The target is an S1 motif domain-containing protein from Halobacteroidaceae.

Target sequence: MVEAGDVLEGIVLEVKEKTAVIKFGNKAIEAKVLVDLKVGERVKVKVKGFYNGQLVLKVLKRKDDSGLIDFRV

Starting nanobody, numbered sequentially like the target: QVQLQESGGGLVQAGGSLRLSCAASGGTISNYAMAWFRQAPGKAREFAAGISRSGGITDYEDSVKGRFTISRDNAKNTMYLQMNSLKPEDTAVYYCAAEEQIITTGGFYPGIFKYWGKGTQVTVSS

Backbone model:
Amino acid sequence: MVEAGDVLEGIVLEVKEKTAVIKFGNKAIEAKVLVDLKVGERVKVKVKGFYNGQLVLKVLKRKDDSGLIDFRV
Amino acid sequence: QVQLQESGGGLVQAGGSLRLSCAASGGTISNYAMAWFRQAPGKAREFAAGISRSGGITDYEDSVKGRFTISRDNAKNTMYLQMNSLKPEDTAVYYCAAEEQIITTGGFYPGIFKYWGKGTQVTVSS
């Protein structure tokens, strides 16, 4: 169970026309995106909350691989 | 703080076209997903169209698909809504909205978006 403010790390498994399949831990979800994702991309997200019972995530900024930084704080 | 201002609304006959603009200041829209919402008289504000930062991903409410086209020009710091084949049911105040990059298992609701314009009236007469 996730709550608003939680930070999750996922990996993009598929990118479709208007949705993406993103794996968070052992669970994959298919979600609508207004963000340009690529297959294989690692993303950190913050749970914005639930709106009409549906999960909304905000993608957090990240540094590139040469300087990976914990951005949960 | 990005500030948003809509323009291009007005009175048009059914079957006609309008192009709305949403100009941004105080920040660049290139960092934001953007959307148009509309509020008809006596109804809740509802999603009409959305667009990713690059413009590569768009989404539309079913009632406007094929008639409305959302676009953006990040160099001009402006988002657009081309509205064709307008119907009286499209009569509403149209709002532009912006938010950081969004992923959702459901729809796009007003509470998701942080930045808003003040709206522009579109009236479609029969």

All structures and changes in binding described here are computed rather than measured.

Problem: Does changing binder glycine 50 to asparagine, aspartate 59 to serine and isoleucine 112 to leucine help or hurt binding? Gly50 grazes target Leu34, Asp59 forms salt bridges with target Lys18 and Lys32, and Ile112 rests on target Tyr51 and Val56.

Solution: It hurts predicted binding badly, and no reliable complex emerges. Lost charge pairing or crowding at position 50 could be responsible, but the edits cannot be separated.

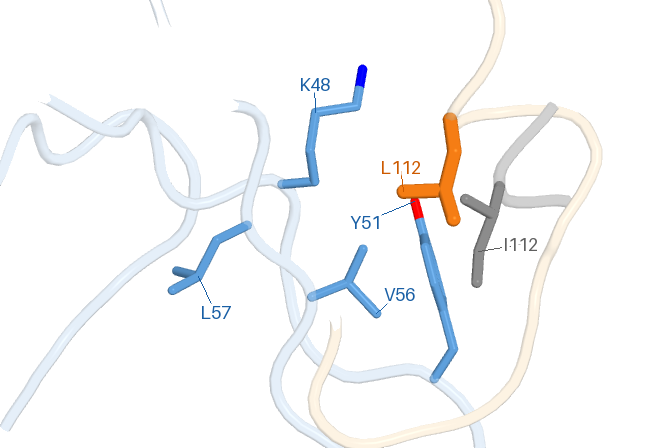
Isoleucine 112 to leucine near target Tyr51 and Val56, with the old side chain gray, the new one orange and target residues blue. Dashes in these pictures mark polar contacts in a single prediction; a bond that most other predictions lack is treated as absent in the text.

Problem: How does affinity change with glutamate 99 to aspartate in the binder's CDR3 loop? Glu99 only just reaches target Lys48 and Lys58.

Solution: Predicted affinity rises, and this candidate becomes the parent sequence. Asp99 forms salt bridges with both lysines, probably because the shorter side chain positions its charge better.

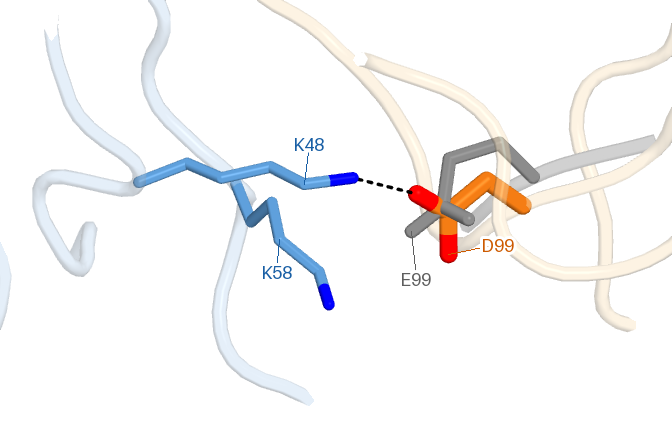
Glutamate 99 to aspartate, with target Lys48 and Lys58.

Problem: Does serine 52 to leucine in CDR2 give better affinity than the parent sequence? Ser52 sits against target Leu34 and hydrogen-bonds to target Asp36.

Solution: No, predicted affinity is much poorer, with no convincing binding mode. Leucine cannot make the hydroxyl's hydrogen bond and may be too bulky here.

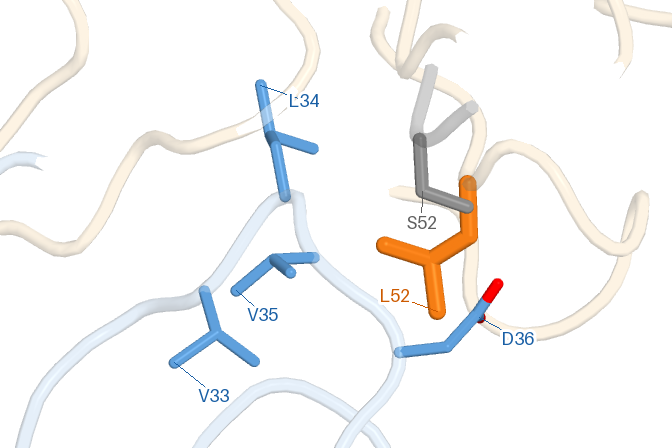
Serine 52 to leucine, with target Leu34 and Asp36.

Problem: Would asparagine 31 to glutamine, threonine 104 to leucine and phenylalanine 108 to valine improve the binder? Asn31 touches target Lys61, and Phe108 covers target Lys32 and Leu34. Thr104 contacts target Val56 and hydrogen-bonds to the target backbone at Lys32 and Leu55.

Solution: No, a large predicted setback, leaving the binder's placement uncertain. Losing the threonine hydroxyl and the aromatic ring may both contribute.

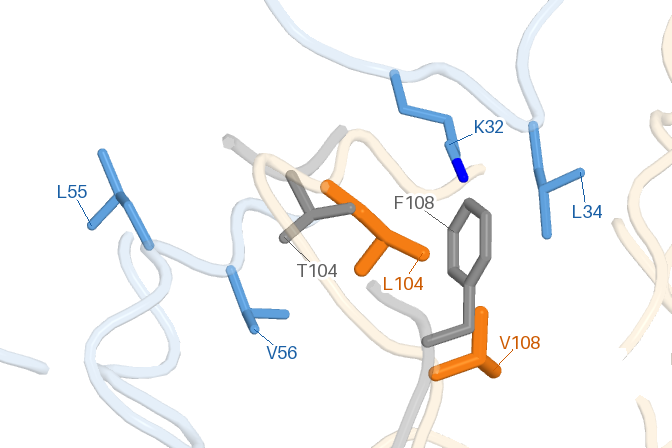
Threonine 104 to leucine and phenylalanine 108 to valine, with target Lys32, Leu34, Leu55 and Val56.

Problem: Do glycine 50 to threonine, serine 54 to glycine and glycine 107 to serine help or hurt the binder? Gly50 skims target Leu34, Ser54 hydrogen-bonds to target Asp36, and Gly107 has no steady partner.

Solution: They hurt predicted binding severely. Thr50 packs against target Leu34, but the bond to target Asp36 disappears, as does binder Asp59's salt bridge with target Lys18. The polar losses may outweigh the added packing.

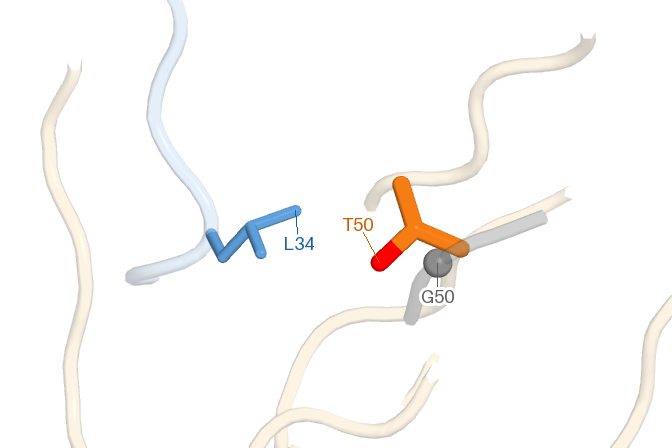
Glycine 50 to threonine, with target Leu34.

Problem: What happens to affinity with binder alanine 33 to leucine, arginine 53 to phenylalanine and isoleucine 57 to arginine? Ala33 brushes target Leu34, Arg53 makes no lasting contact, and Ile57 leans on target Lys18.

Solution: Predicted affinity falls sharply. Leu33 meets target Leu34, Phe53 meets target Asp36, and Arg57 hydrogen-bonds to the target backbone. However, CDR3 loses a backbone bond to target Leu34 and packing against Val35 and Val56, suggesting that the larger residues unseat it.

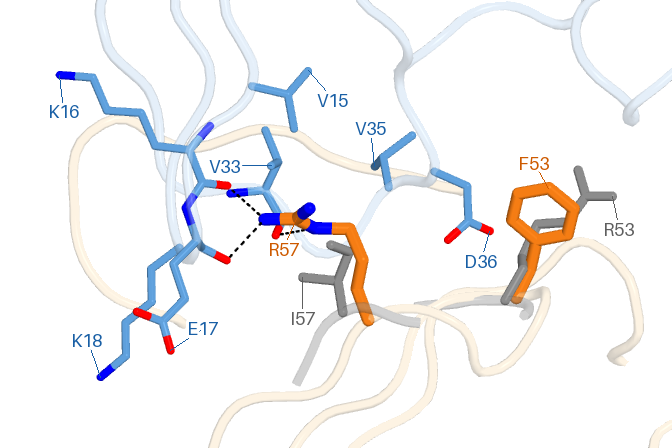
Isoleucine 57 to arginine and arginine 53 to phenylalanine, with target Lys16, Glu17, Val33 and Asp36.

Problem: Does asparagine 31 to proline in CDR1 give better affinity than the parent sequence? Asn31 lies against target Lys61.

Solution: Yes, predicted affinity is better, and the edit is kept. Pro31 has no steady target contact, but binder Ile57 gains packing with target Leu34, and binder Ile112 a backbone hydrogen bond to target Lys58. Proline may act indirectly by stiffening its loop.

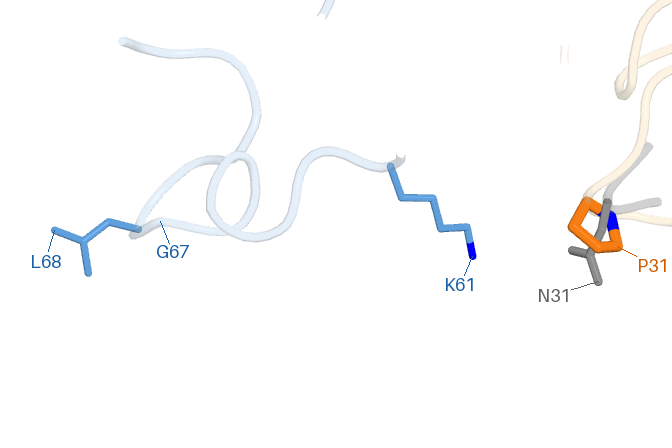
Asparagine 31 to proline, with target Lys61, Gly67 and Leu68.

Problem: Would glycine 106 to tyrosine in CDR3 improve on the parent sequence? Gly106 lightly touches target Lys32, Gln54 and Leu55.

Solution: No, a major predicted setback. Tyr106 packs against target Gln54 and new hydrogen bonds form there, but binder Ile57 and Thr104 lose packing. The loop may need glycine's flexibility to settle properly.

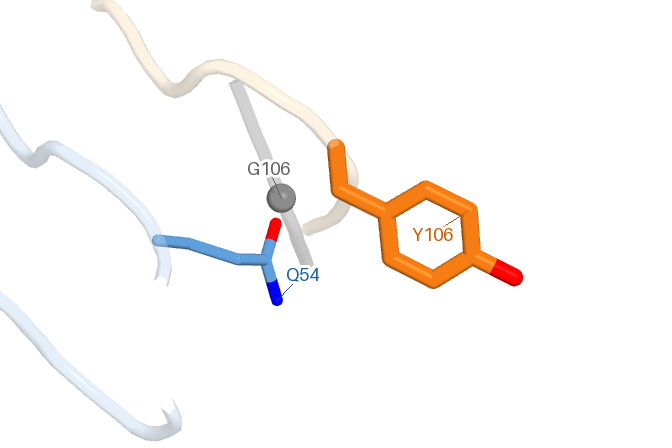
Glycine 106 to tyrosine, with target Gln54.

Problem: Do isoleucine 103 to serine, phenylalanine 108 to tyrosine and tyrosine 109 to leucine help or hurt the binder? Ile103 nestles among target Ile22, Val33, Val35, Leu57 and Val59. Phe108 covers target Lys32 and Leu34, while Tyr109 engages target Tyr51 and Asn52.

Solution: They hurt greatly in the prediction, which yields no dependable complex. Putting a small polar serine into a hydrophobic cluster is a plausible cause, though it is not tested alone.

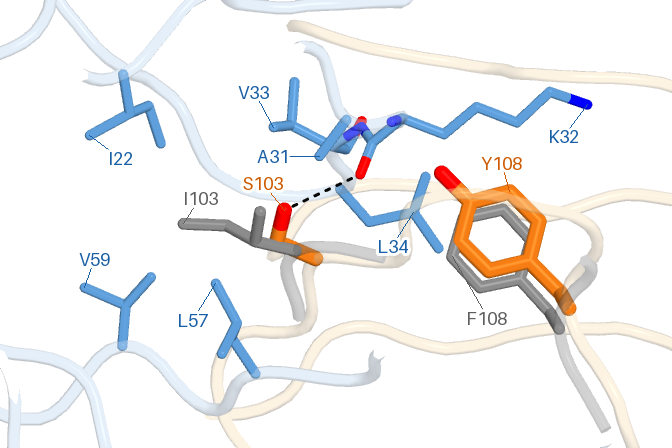
Isoleucine 103 to serine and phenylalanine 108 to tyrosine, with target Ile22, Val33, Leu34 and Leu57.

Problem: How does affinity respond to glycine 50 to phenylalanine in CDR2? Gly50 makes only glancing contact with target Leu34.

Solution: Predicted affinity drops steeply, and the binder finds no clear placement. Every candidate that enlarges this residue fares poorly, suggesting there is little room for a side chain.

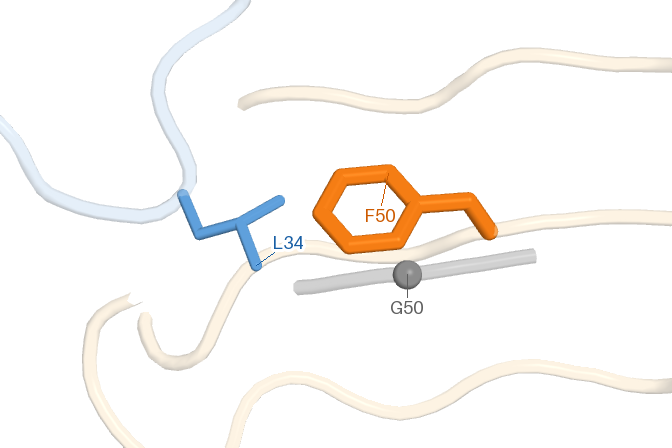
Glycine 50 to phenylalanine, with target Leu34.

Problem: Do serine 54 to threonine, glutamate 100 to aspartate and glycine 107 to asparagine give the binder better affinity? Ser54 hydrogen-bonds to target Asp36, Glu100 lies along target Lys58, and Gly107 lacks a stable contact.

Solution: Yes, predicted affinity improves, and all three join the parent sequence. Thr54 keeps the Asp36 bond and adds packing, Asp100 stays on Lys58, and Asn107 hydrogen-bonds to target Lys32. Together these gains apparently outweigh losing binder Asp59's salt bridge to that lysine and binder Ile57's contact with target Leu34.

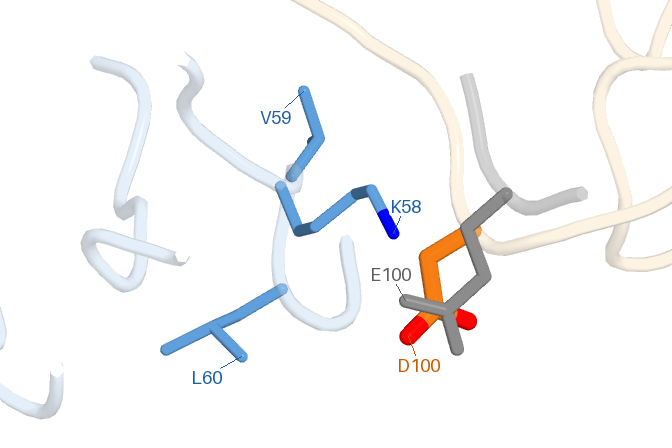
Glutamate 100 to aspartate, with target Lys58, Val59 and Leu60.

Problem: Would alanine 33 to histidine in CDR1 make a better binder? Ala33 sits just within reach of target Leu34.

Solution: No, a large computed setback, with no trustworthy bound structure. The histidine ring probably crowds a space suited to a methyl group.

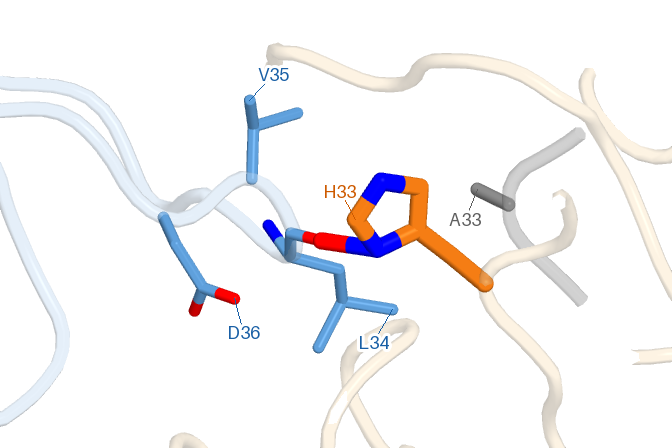
Alanine 33 to histidine, with target Leu34, Val35 and Asp36.

Problem: Do serine 52 to tyrosine, isoleucine 57 to arginine and threonine 104 to glutamate help or hurt the binder? Ser52 contacts target Leu34 through Asp36, Ile57 touches target Val33 and Asp36, and Thr104 links target Lys32, Leu55 and Val56.

Solution: They hurt predicted binding badly, and no credible arrangement appears. Bulk at 52 and a charge against the target backbone at 104 are both possible causes.

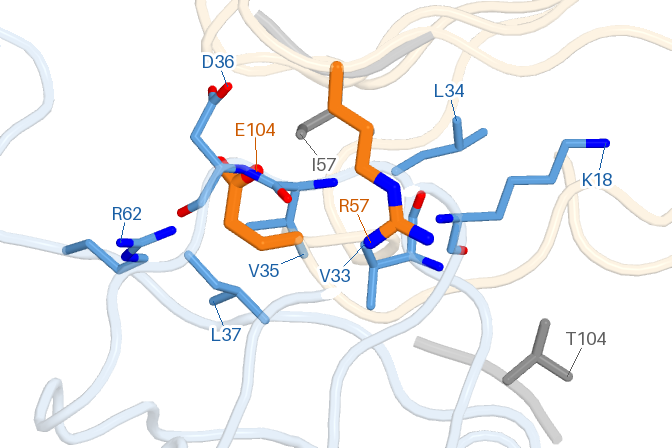
Threonine 104 to glutamate and isoleucine 57 to arginine, overlaid on the parent's pose, with target Lys18, Val33, Leu34 and Asp36.

Problem: How does affinity shift with glutamine 101 to arginine, isoleucine 103 to serine and threonine 105 to arginine? These CDR3 residues pair backbones with target Val59, Leu57 and Leu55, respectively. Gln101 also touches target Val35, Ile103 fills the hydrophobic cluster, and Thr105 hydrogen-bonds to target Gln54.

Solution: Predicted affinity plunges, leaving no well-defined complex. The backbone pairing likely depends on side chains that fit, and added arginines may suit this lysine-rich surface poorly.

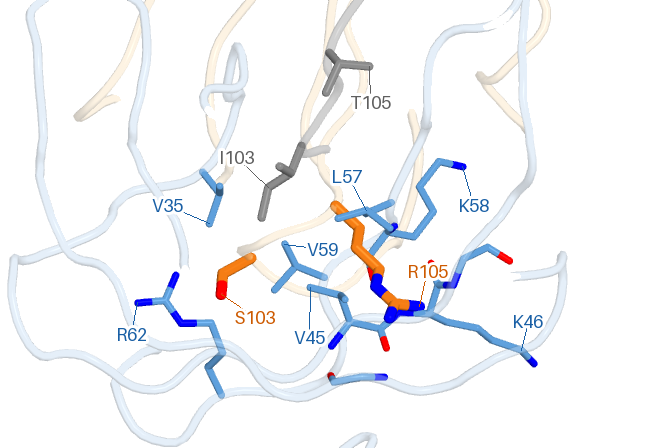
Isoleucine 103 to serine and threonine 105 to arginine, overlaid on the parent's pose, with target Val35, Leu57 and Val59.

Problem: Does phenylalanine 108 to tyrosine alone give better affinity than the parent sequence? The binder's ring rests on target Lys32 and Leu34.

Solution: No, predicted affinity is about equal, so Phe108 stays. Tyrosine keeps both contacts, and a few gains elsewhere bring no clear benefit. The ring seems to be what matters.

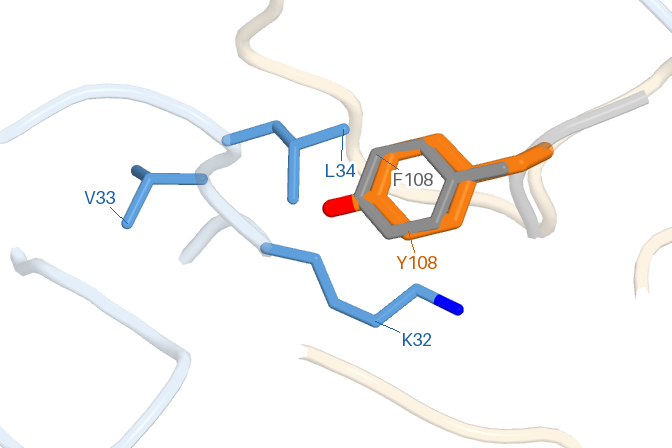
Phenylalanine 108 to tyrosine, with target Lys32, Val33 and Leu34.

Problem: Would tyrosine 109 to asparagine improve the binder? Tyr109 lies against target Tyr51 and Asn52, hydrogen-bonding to the latter.

Solution: No, the prediction is a lateral change, and the parent sequence stands. Asn109 still touches target Tyr51, although the Asn52 contacts and binder Gly111's bond to Tyr51 vanish. This part of the interface appears forgiving.

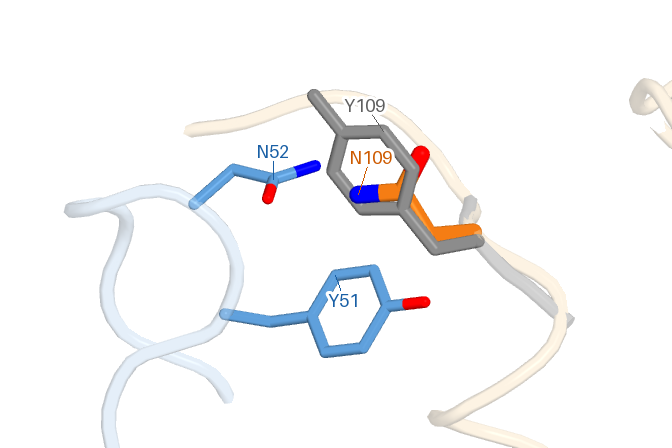
Tyrosine 109 to asparagine, with target Tyr51 and Asn52.

Problem: Does isoleucine 103 to leucine help or hurt the binder? Ile103 sits among target Ile22, Val33, Val35, Leu57 and Val59.

Solution: It hurts predicted binding greatly, although leucine keeps the same partners. Elsewhere, binder Asn107 and Ile112 lose hydrogen bonds while two salt bridges return. The contacts do not readily explain the drop, but isoleucine's branching near the backbone may fit better.

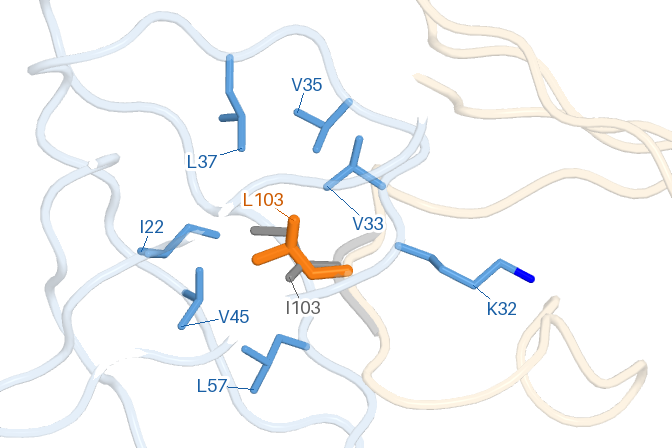
Isoleucine 103 to leucine, with target Ile22, Val33, Val35 and Leu57.

Problem: What does phenylalanine 113 to tyrosine in CDR3 do to affinity? Phe113 scarcely reaches target Leu34.

Solution: Predicted affinity falls a long way. Tyr113 is equally marginal, and binder Ile57 shifts from target Val33 to Leu34. That explains little, though the hydroxyl might disturb the binder's internal packing.

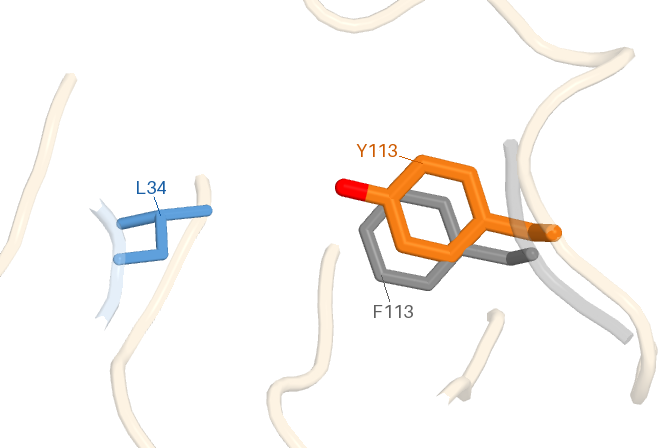
Phenylalanine 113 to tyrosine, with target Leu34.

The best design combines asparagine 31 to proline, serine 54 to threonine, glutamate 99 to aspartate, glutamate 100 to aspartate and glycine 107 to asparagine. It has a confidently modelled interface and is predicted to bind far better than the start.

Final sequence: QVQLQESGGGLVQAGGSLRLSCAASGGTISPYAMAWFRQAPGKAREFAAGISRTGGITDYEDSVKGRFTISRDNAKNTMYLQMNSLKPEDTAVYYCAADDQIITTGNFYPGIFKYWGKGTQVTVSS

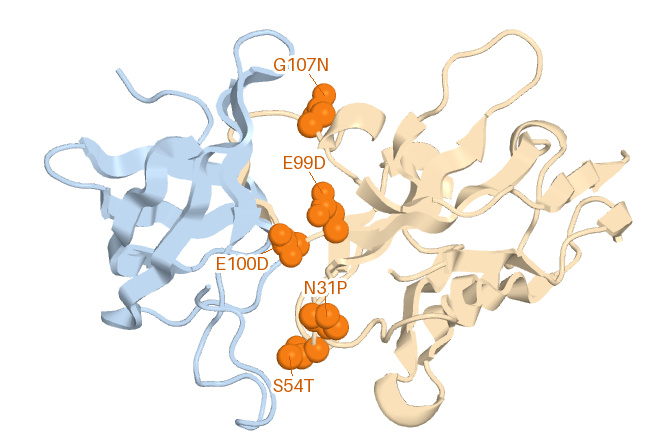
The final complex, with the target pale blue, the binder pale orange and the changed side chains as orange spheres.

The predictions favor a binder whose CDR3 residues 101 to 105 pair with the target's strands, with isoleucine at 103 in the hydrophobic cluster and threonines at 104 and 105 supplying hydrogen bonds. Around that core, they favor an aromatic ring at 108, aspartate at 99 facing target Lys58, small hydroxyl side chains at 52 and 54 beside target Asp36, and proline at 31. Binder Thr54, Asp100 and Asn107 are supported only as a group, while position 109 tolerates asparagine.

They argue against enlarging binder positions 33, 50, 52 and 106, and against even modest swaps such as leucine at 103 or tyrosine at 113. Extra contacts seem to count for little when they come at the expense of CDR3's fit.